# Design review: a nanobody against a RelE/StbE family toxin

The starting design was a 115-residue nanobody directed at a bacterial mRNA interferase toxin of the RelE/StbE family, part of a type II toxin-antitoxin system. All structures and binding effects described here were computed, not measured.

Target sequence: MIKVVFTPHFRKSYKKLVKNSEKLKSVIHEKLKLFERNPLDPSLKNHNLKGKLKGYRAIVIGYDLRAIFRCEDEIVIFFDIGTHDEVYGG

Starting nanobody, numbered sequentially rather than by an antibody scheme: EVQLVESGGGLVQTGDSLRLSCAASGSTSSINIMAWFRQAPGKQRELVARVTWLGFTHYADFAKVRFTISRDTAKQTVYLQMSSLRPEDTAVYYCAVLDETRQYWGQGTQVTVSS

The binder leaned mainly on CDR1 and CDR2. In CDR1, Ser29 and Ser30 made backbone hydrogen bonds to target Arg11, Asn32 lay against target Val5 and hydrogen-bonded to the Phe6 backbone, and Ile33 met target Lys3 and Val5. In CDR2, Trp53 covered target Phe6, Arg11, Tyr14 and Lys15, with Leu54 alongside on Phe6 and Tyr14. Binder Phe56 rested on the helical face formed by target His29, Leu32, Lys33 and Glu36, and binder His58 reached target Met1. From CDR3, Glu100 touched target Thr7.

Each candidate carried substitutions in the binder and was built on, and compared with, the best design so far, called the reference.

## Serine 29 to aspartate, serine 30 to tyrosine, phenylalanine 56 to leucine

For this candidate, predicted binding deteriorated. No reliable pose emerged, so the loss of the ring on the target helix could not be separated from the changes beside target Arg11.

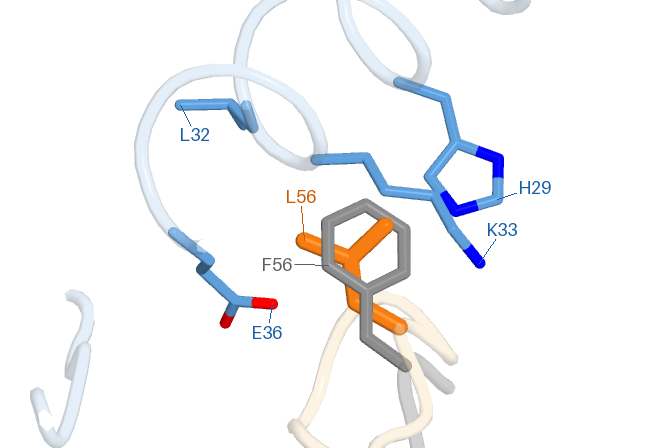
Phenylalanine 56 (old, gray) to leucine (new, orange), with target His29, Leu32, Lys33 and Glu36 in blue. The close-ups each come from a single predicted structure, whose polar contacts are dashed; the text goes by what most predictions agree on, which may be fewer bonds.

## Isoleucine 31 to tyrosine, asparagine 32 to isoleucine, phenylalanine 56 to tryptophan

Modelled affinity decreased following these substitutions. They removed an amide beside the target's Phe6 backbone and enlarged two other side chains, but the complex was too uncertain to show which mattered.

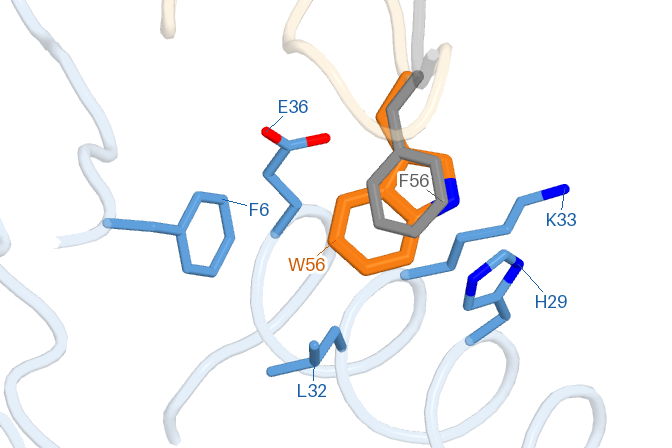
Phenylalanine 56 to tryptophan, with target Phe6, His29, Leu32, Lys33 and Glu36.

## Tryptophan 53 to phenylalanine, leucine 54 to serine, threonine 101 to valine

Introduced together, these were a setback for predicted binding. The binder could not be placed with confidence. Reduced hydrophobic cover over target Phe6 and Tyr14 was a plausible cause, though no substitution was isolated.

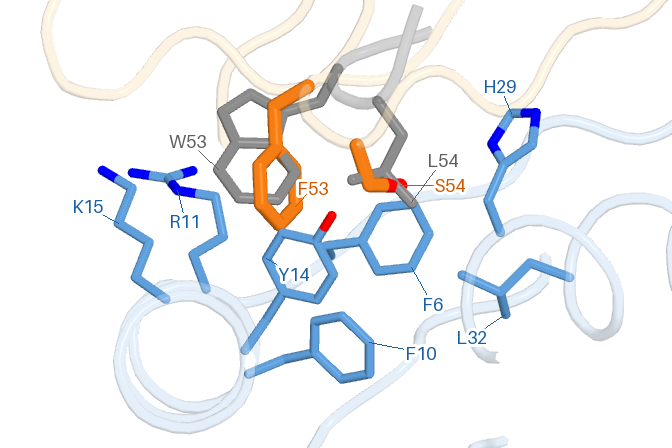
Tryptophan 53 to phenylalanine and leucine 54 to serine, near target Phe6, Arg11, Tyr14 and Lys15.

## Tryptophan 53 to leucine, phenylalanine 56 to valine, histidine 58 to tyrosine

Upon these substitutions, the complex was predicted to form less readily. Two aromatic side chains that had covered the target's helices were gone, a possible explanation that the uncertain pose could not confirm.

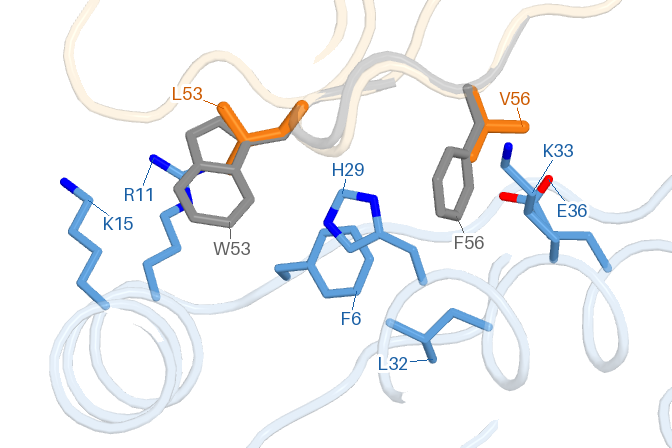
Phenylalanine 56 to valine and tryptophan 53 to leucine, laid onto the reference pose, near target Phe6, Arg11, Leu32 and Lys33.

## Arginine 50 to lysine, leucine 54 to isoleucine, leucine 98 to proline

With this combination, computed binding was worse. Isoleucine changed the branching next to target Phe6 and Tyr14, and proline may have distorted CDR3, but there was no dependable structure to test either idea.

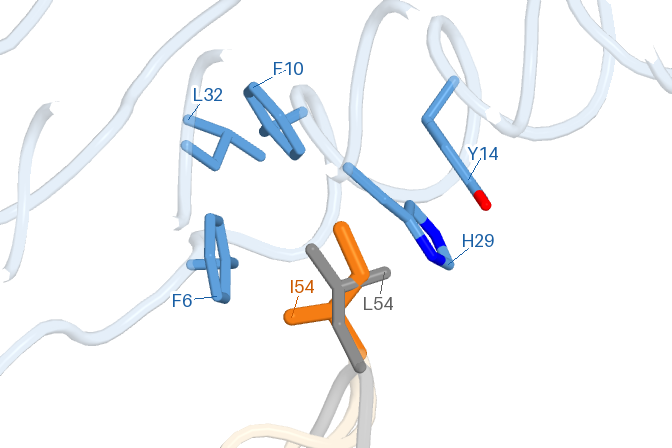
Leucine 54 to isoleucine, with target Phe6, Phe10, Tyr14, His29 and Leu32.

## Phenylalanine 56 to alanine

For the alanine candidate, binding was predicted to deteriorate. Its placement was unresolved, but a methyl group could hardly span the helical face from target His29 to Glu36, suggesting that the ring supplied useful packing.

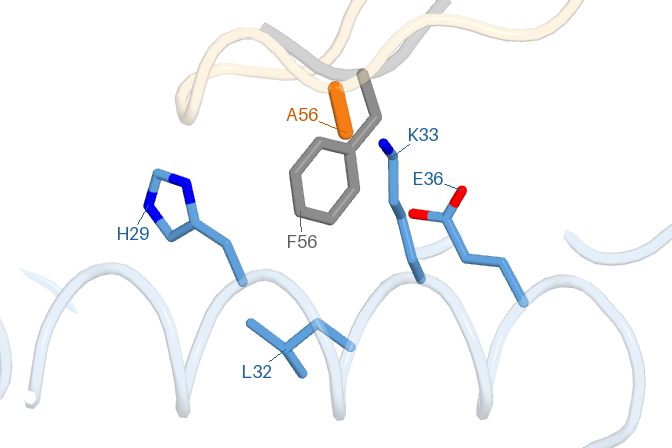
Phenylalanine 56 to alanine, with target His29, Leu32, Lys33 and Glu36.

## Arginine 50 to lysine

Predicted affinity decreased following this substitution alone. The arginine had only grazed target Met1, Ile2 and Lys3, and the lysine candidate gave no trustworthy pose, so the contacts did not explain the loss.

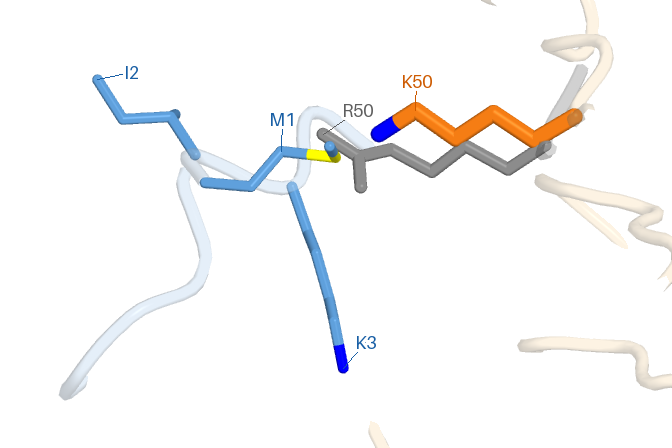
Arginine 50 to lysine, with target Met1, Ile2 and Lys3.

## Leucine 54 to valine

Valine was a setback for modelled binding. No clear arrangement was obtained, although the shorter side chain plausibly fell short of target Phe6 and Tyr14, which leucine had reached.

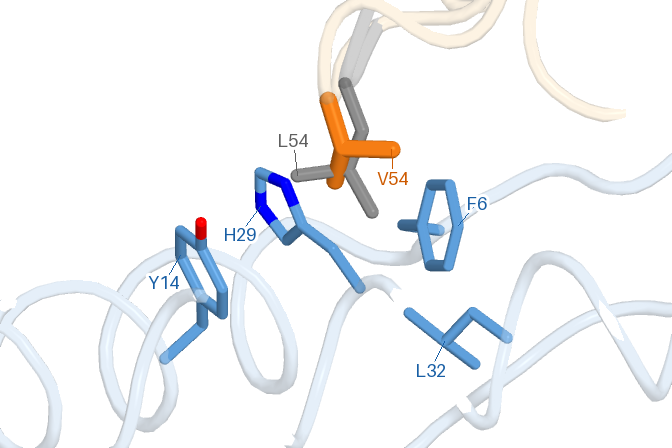
Leucine 54 to valine, with target Phe6, Tyr14, His29 and Leu32.

## Phenylalanine 56 to arginine

With arginine here, the complex was expected to form less readily. Target Glu36 offered a possible charge partner, yet no convincing pose appeared. A cation may have been a poor match for neighbouring target Leu32 and Lys33.

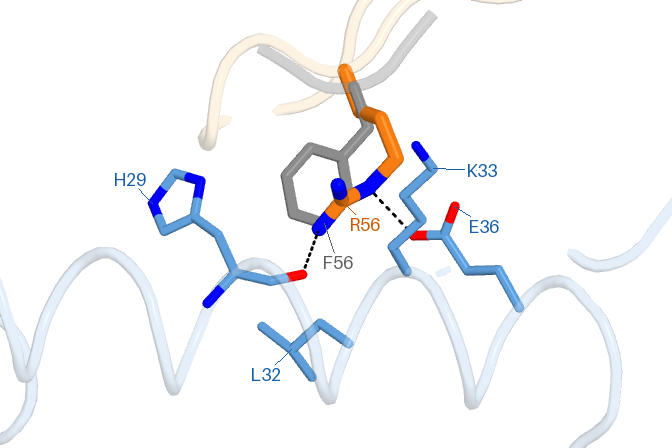
Phenylalanine 56 to arginine, with target His29, Leu32, Lys33 and Glu36.

## Glutamate 100 to leucine

Under this substitution, predicted binding was far better. Glutamate had packed only against target Thr7, whereas leucine also covered Val5. The gain probably came from burying nonpolar strand surface without the cost of stripping water from a carboxylate. This candidate replaced the starting design as the reference.

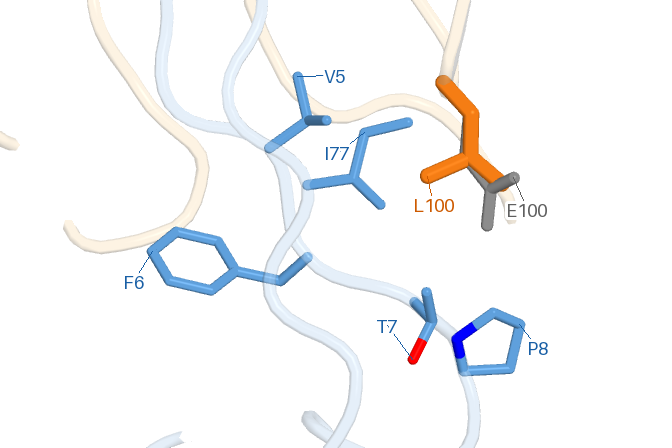
Glutamate 100 to leucine, with target Val5, Phe6, Thr7, Pro8 and Ile77.

## Serine 30 to aspartate, histidine 58 to arginine, leucine 100 to glutamate

For this candidate, computed binding deteriorated sharply. Restoring glutamate presumably surrendered the gain at target Val5, although the new charges at positions 30 and 58 may have contributed. The pose was uncertain, and the reference stood.

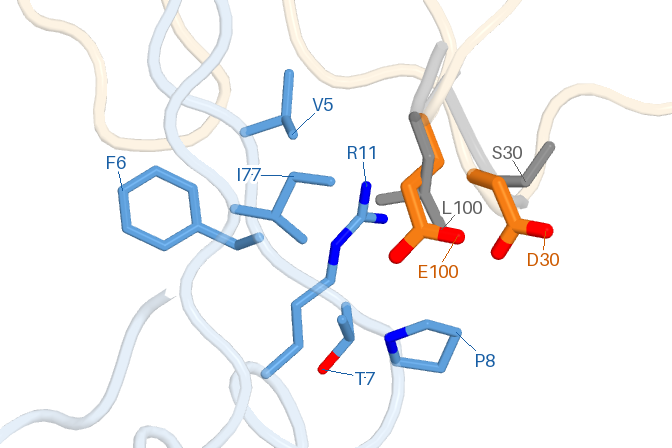
Leucine 100 to glutamate and serine 30 to aspartate, near target Val5, Thr7 and Arg11.

## Threonine 52 to asparagine, histidine 58 to asparagine, glutamine 103 to tyrosine

Predicted affinity increased following these substitutions. Asn52 added a light touch on target Phe6, Asn58 stayed against target Met1, and Tyr103, like the glutamine, only brushed target Lys3. Elsewhere, binder Arg50 gained a hydrogen bond to the Met1 backbone, while binder Ser30 lost its bond to Arg11. No single substitution could be credited, and all three entered the reference.

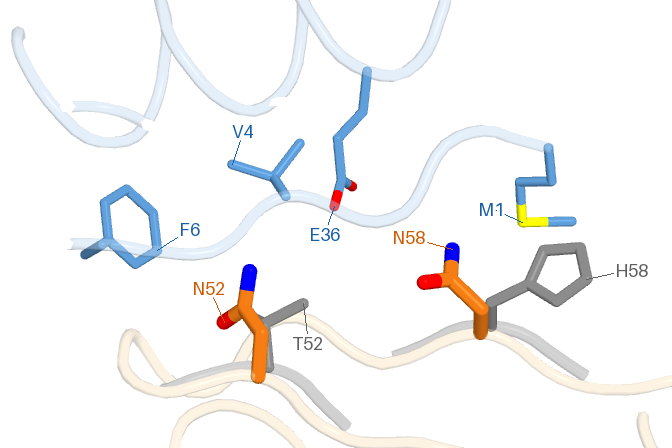
Threonine 52 and histidine 58 to asparagine, with target Met1, Val4, Phe6 and Glu36.

## Aspartate 99 to proline, leucine 100 to arginine, threonine 101 to arginine

Introduced into CDR3, these were a large setback for modelled binding. Arg101 formed a salt bridge with target Glu72, and binder Leu98 settled against target Lys3. However, Arg100 left target Val5 and Thr7 for Ile77, Pro99 held no steady contact, and binder Arg50 lost its bond to Met1. The new contacts apparently could not offset the other changes, and the candidate was dropped.

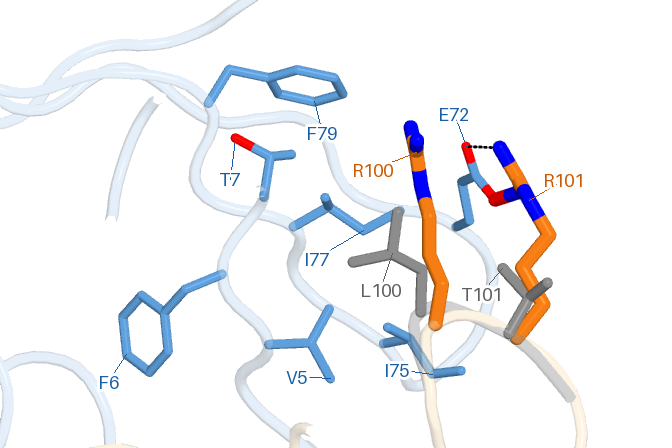
Leucine 100 and threonine 101 to arginine, near target Val5, Thr7, Glu72 and Ile77.

## Leucine 100 to isoleucine

Upon this exchange, the complex was predicted to form about as readily. Isoleucine kept target Val5 and traded Thr7 for Ile77, suggesting that nonpolar cover of Val5 mattered more than exact shape. The reference retained leucine.

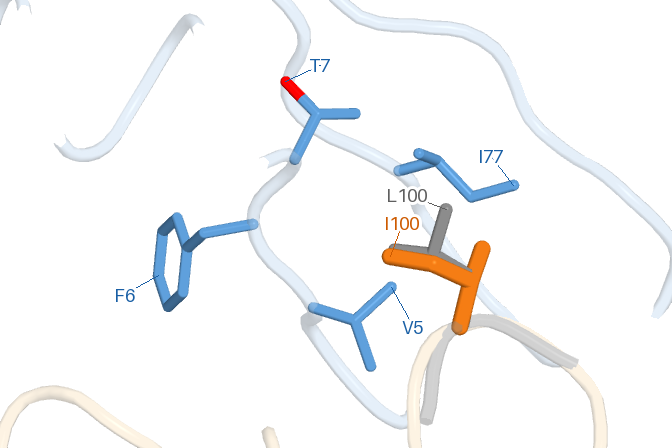
Leucine 100 to isoleucine, with target Val5, Phe6, Thr7 and Ile77.

## Asparagine 32 to leucine, arginine 50 to isoleucine, asparagine 52 to tyrosine

Under these substitutions, computed binding was far worse. In the reference, Asn32 hydrogen-bonded to target Arg11 and the Phe6 backbone, and Arg50 to the backbone of target Met1 and Ile2. Aliphatic side chains could not make those bonds, and tyrosine added bulk. Without a credible pose, the cause stayed open, and none was kept.

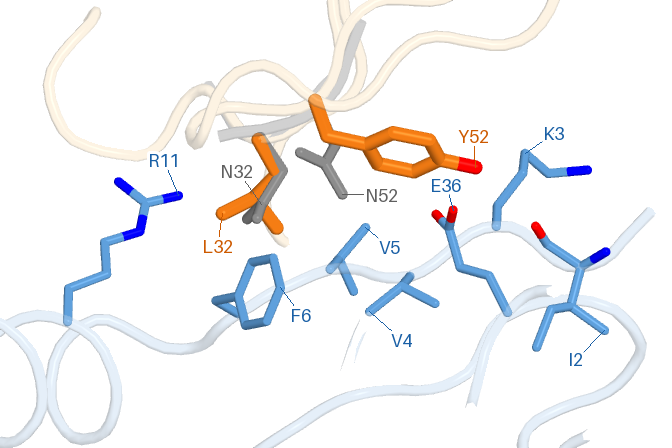
Asparagine 32 to leucine and asparagine 52 to tyrosine, laid onto the reference pose, near target Val4, Val5, Phe6, Arg11 and Glu36.

## Arginine 50 to leucine

For the leucine candidate, predicted binding improved. Despite its hydrogen bonds, arginine had held a positive charge close to target Lys3. Leucine instead lay against target Met1, joined by binder framework residue Leu47, while binder Leu98 gained contact with Lys3. Relief of repulsion and added nonpolar packing probably outweighed the lost bonds. This became the reference.

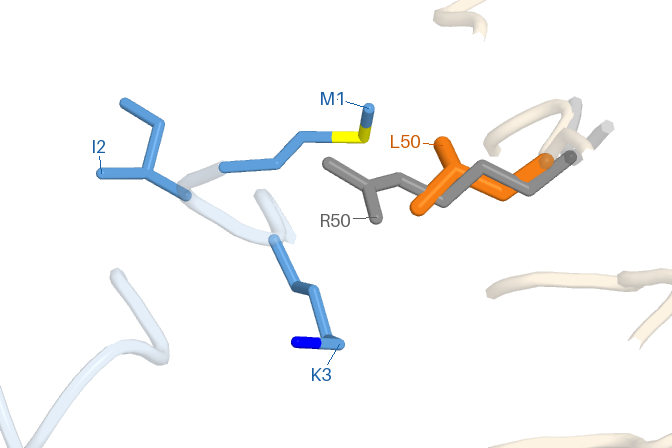
Arginine 50 to leucine, with target Met1, Ile2 and Lys3.

## Tyrosine 59 to methionine

Modelled affinity was roughly maintained following this substitution. Both side chains merely skimmed target Met1, consistent with a peripheral position, and tyrosine stayed.

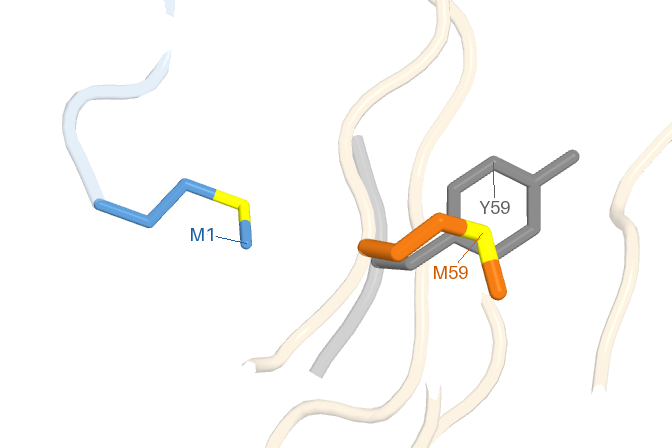
Tyrosine 59 to methionine, with target Met1.

## Asparagine 32 to glutamine

Glutamine was a major setback for predicted binding. Asparagine had fitted against target Val5 and Phe6 while bonding to the Phe6 backbone and Arg11. The candidate had no well-defined pose, but the extra methylene likely pushed the amide out of register. It was not carried forward.

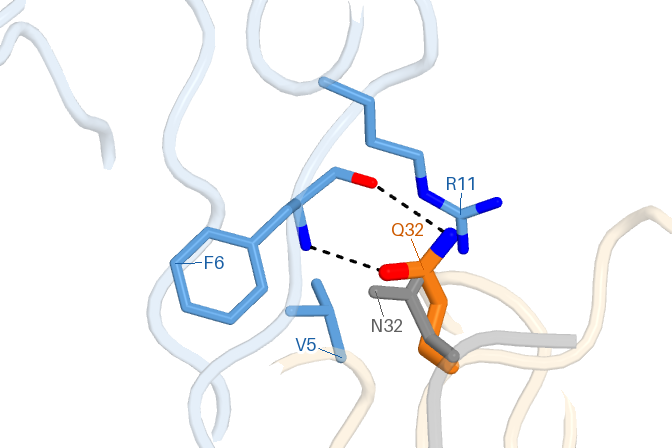
Asparagine 32 to glutamine, with target Val5, Phe6 and Arg11.

## The resulting design and the target's preferences

The best design combined arginine 50 to leucine, threonine 52 to asparagine, histidine 58 to asparagine, glutamate 100 to leucine and glutamine 103 to tyrosine. It was predicted to bind far better than the start, with a confidently modelled interface.

Final sequence: EVQLVESGGGLVQTGDSLRLSCAASGSTSSINIMAWFRQAPGKQRELVALVNWLGFTNYADFAKVRFTISRDTAKQTVYLQMSSLRPEDTAVYYCAVLDLTRYYWGQGTQVTVSS

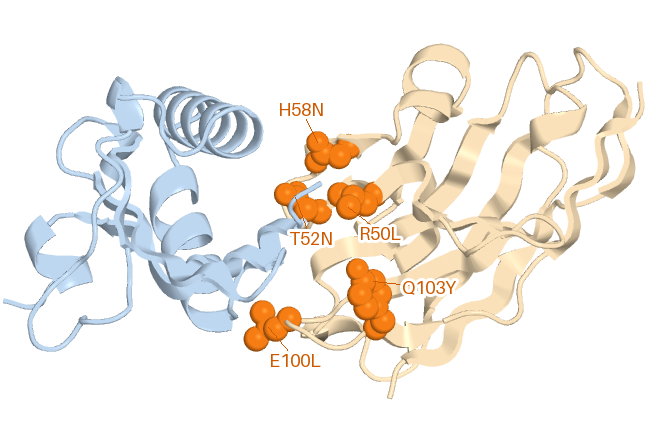
The whole final complex, with the target pale blue, the binder pale orange and side chains that differ from the start as orange spheres.

The predictions favored keeping the binder's original core: a short amide at position 32 for the target's Phe6 backbone and Arg11, leucine at 54 over Phe6 and Tyr14, and phenylalanine at 56 on the helix around Leu32. Binder Trp53 and the CDR1 backbone bonds to Arg11 also persisted, although neither was tested in isolation.

Around that core, they favored nonpolar side chains along the target's N-terminal stretch: leucine or isoleucine at binder position 100 over Val5, and leucine at 50 against Met1, supported by binder Leu47 and Leu98. They argued against lengthening residue 32, shortening 54, putting a small or positively charged residue at 56, and leaving glutamate at 100 or a positive charge at 50 beside target Lys3.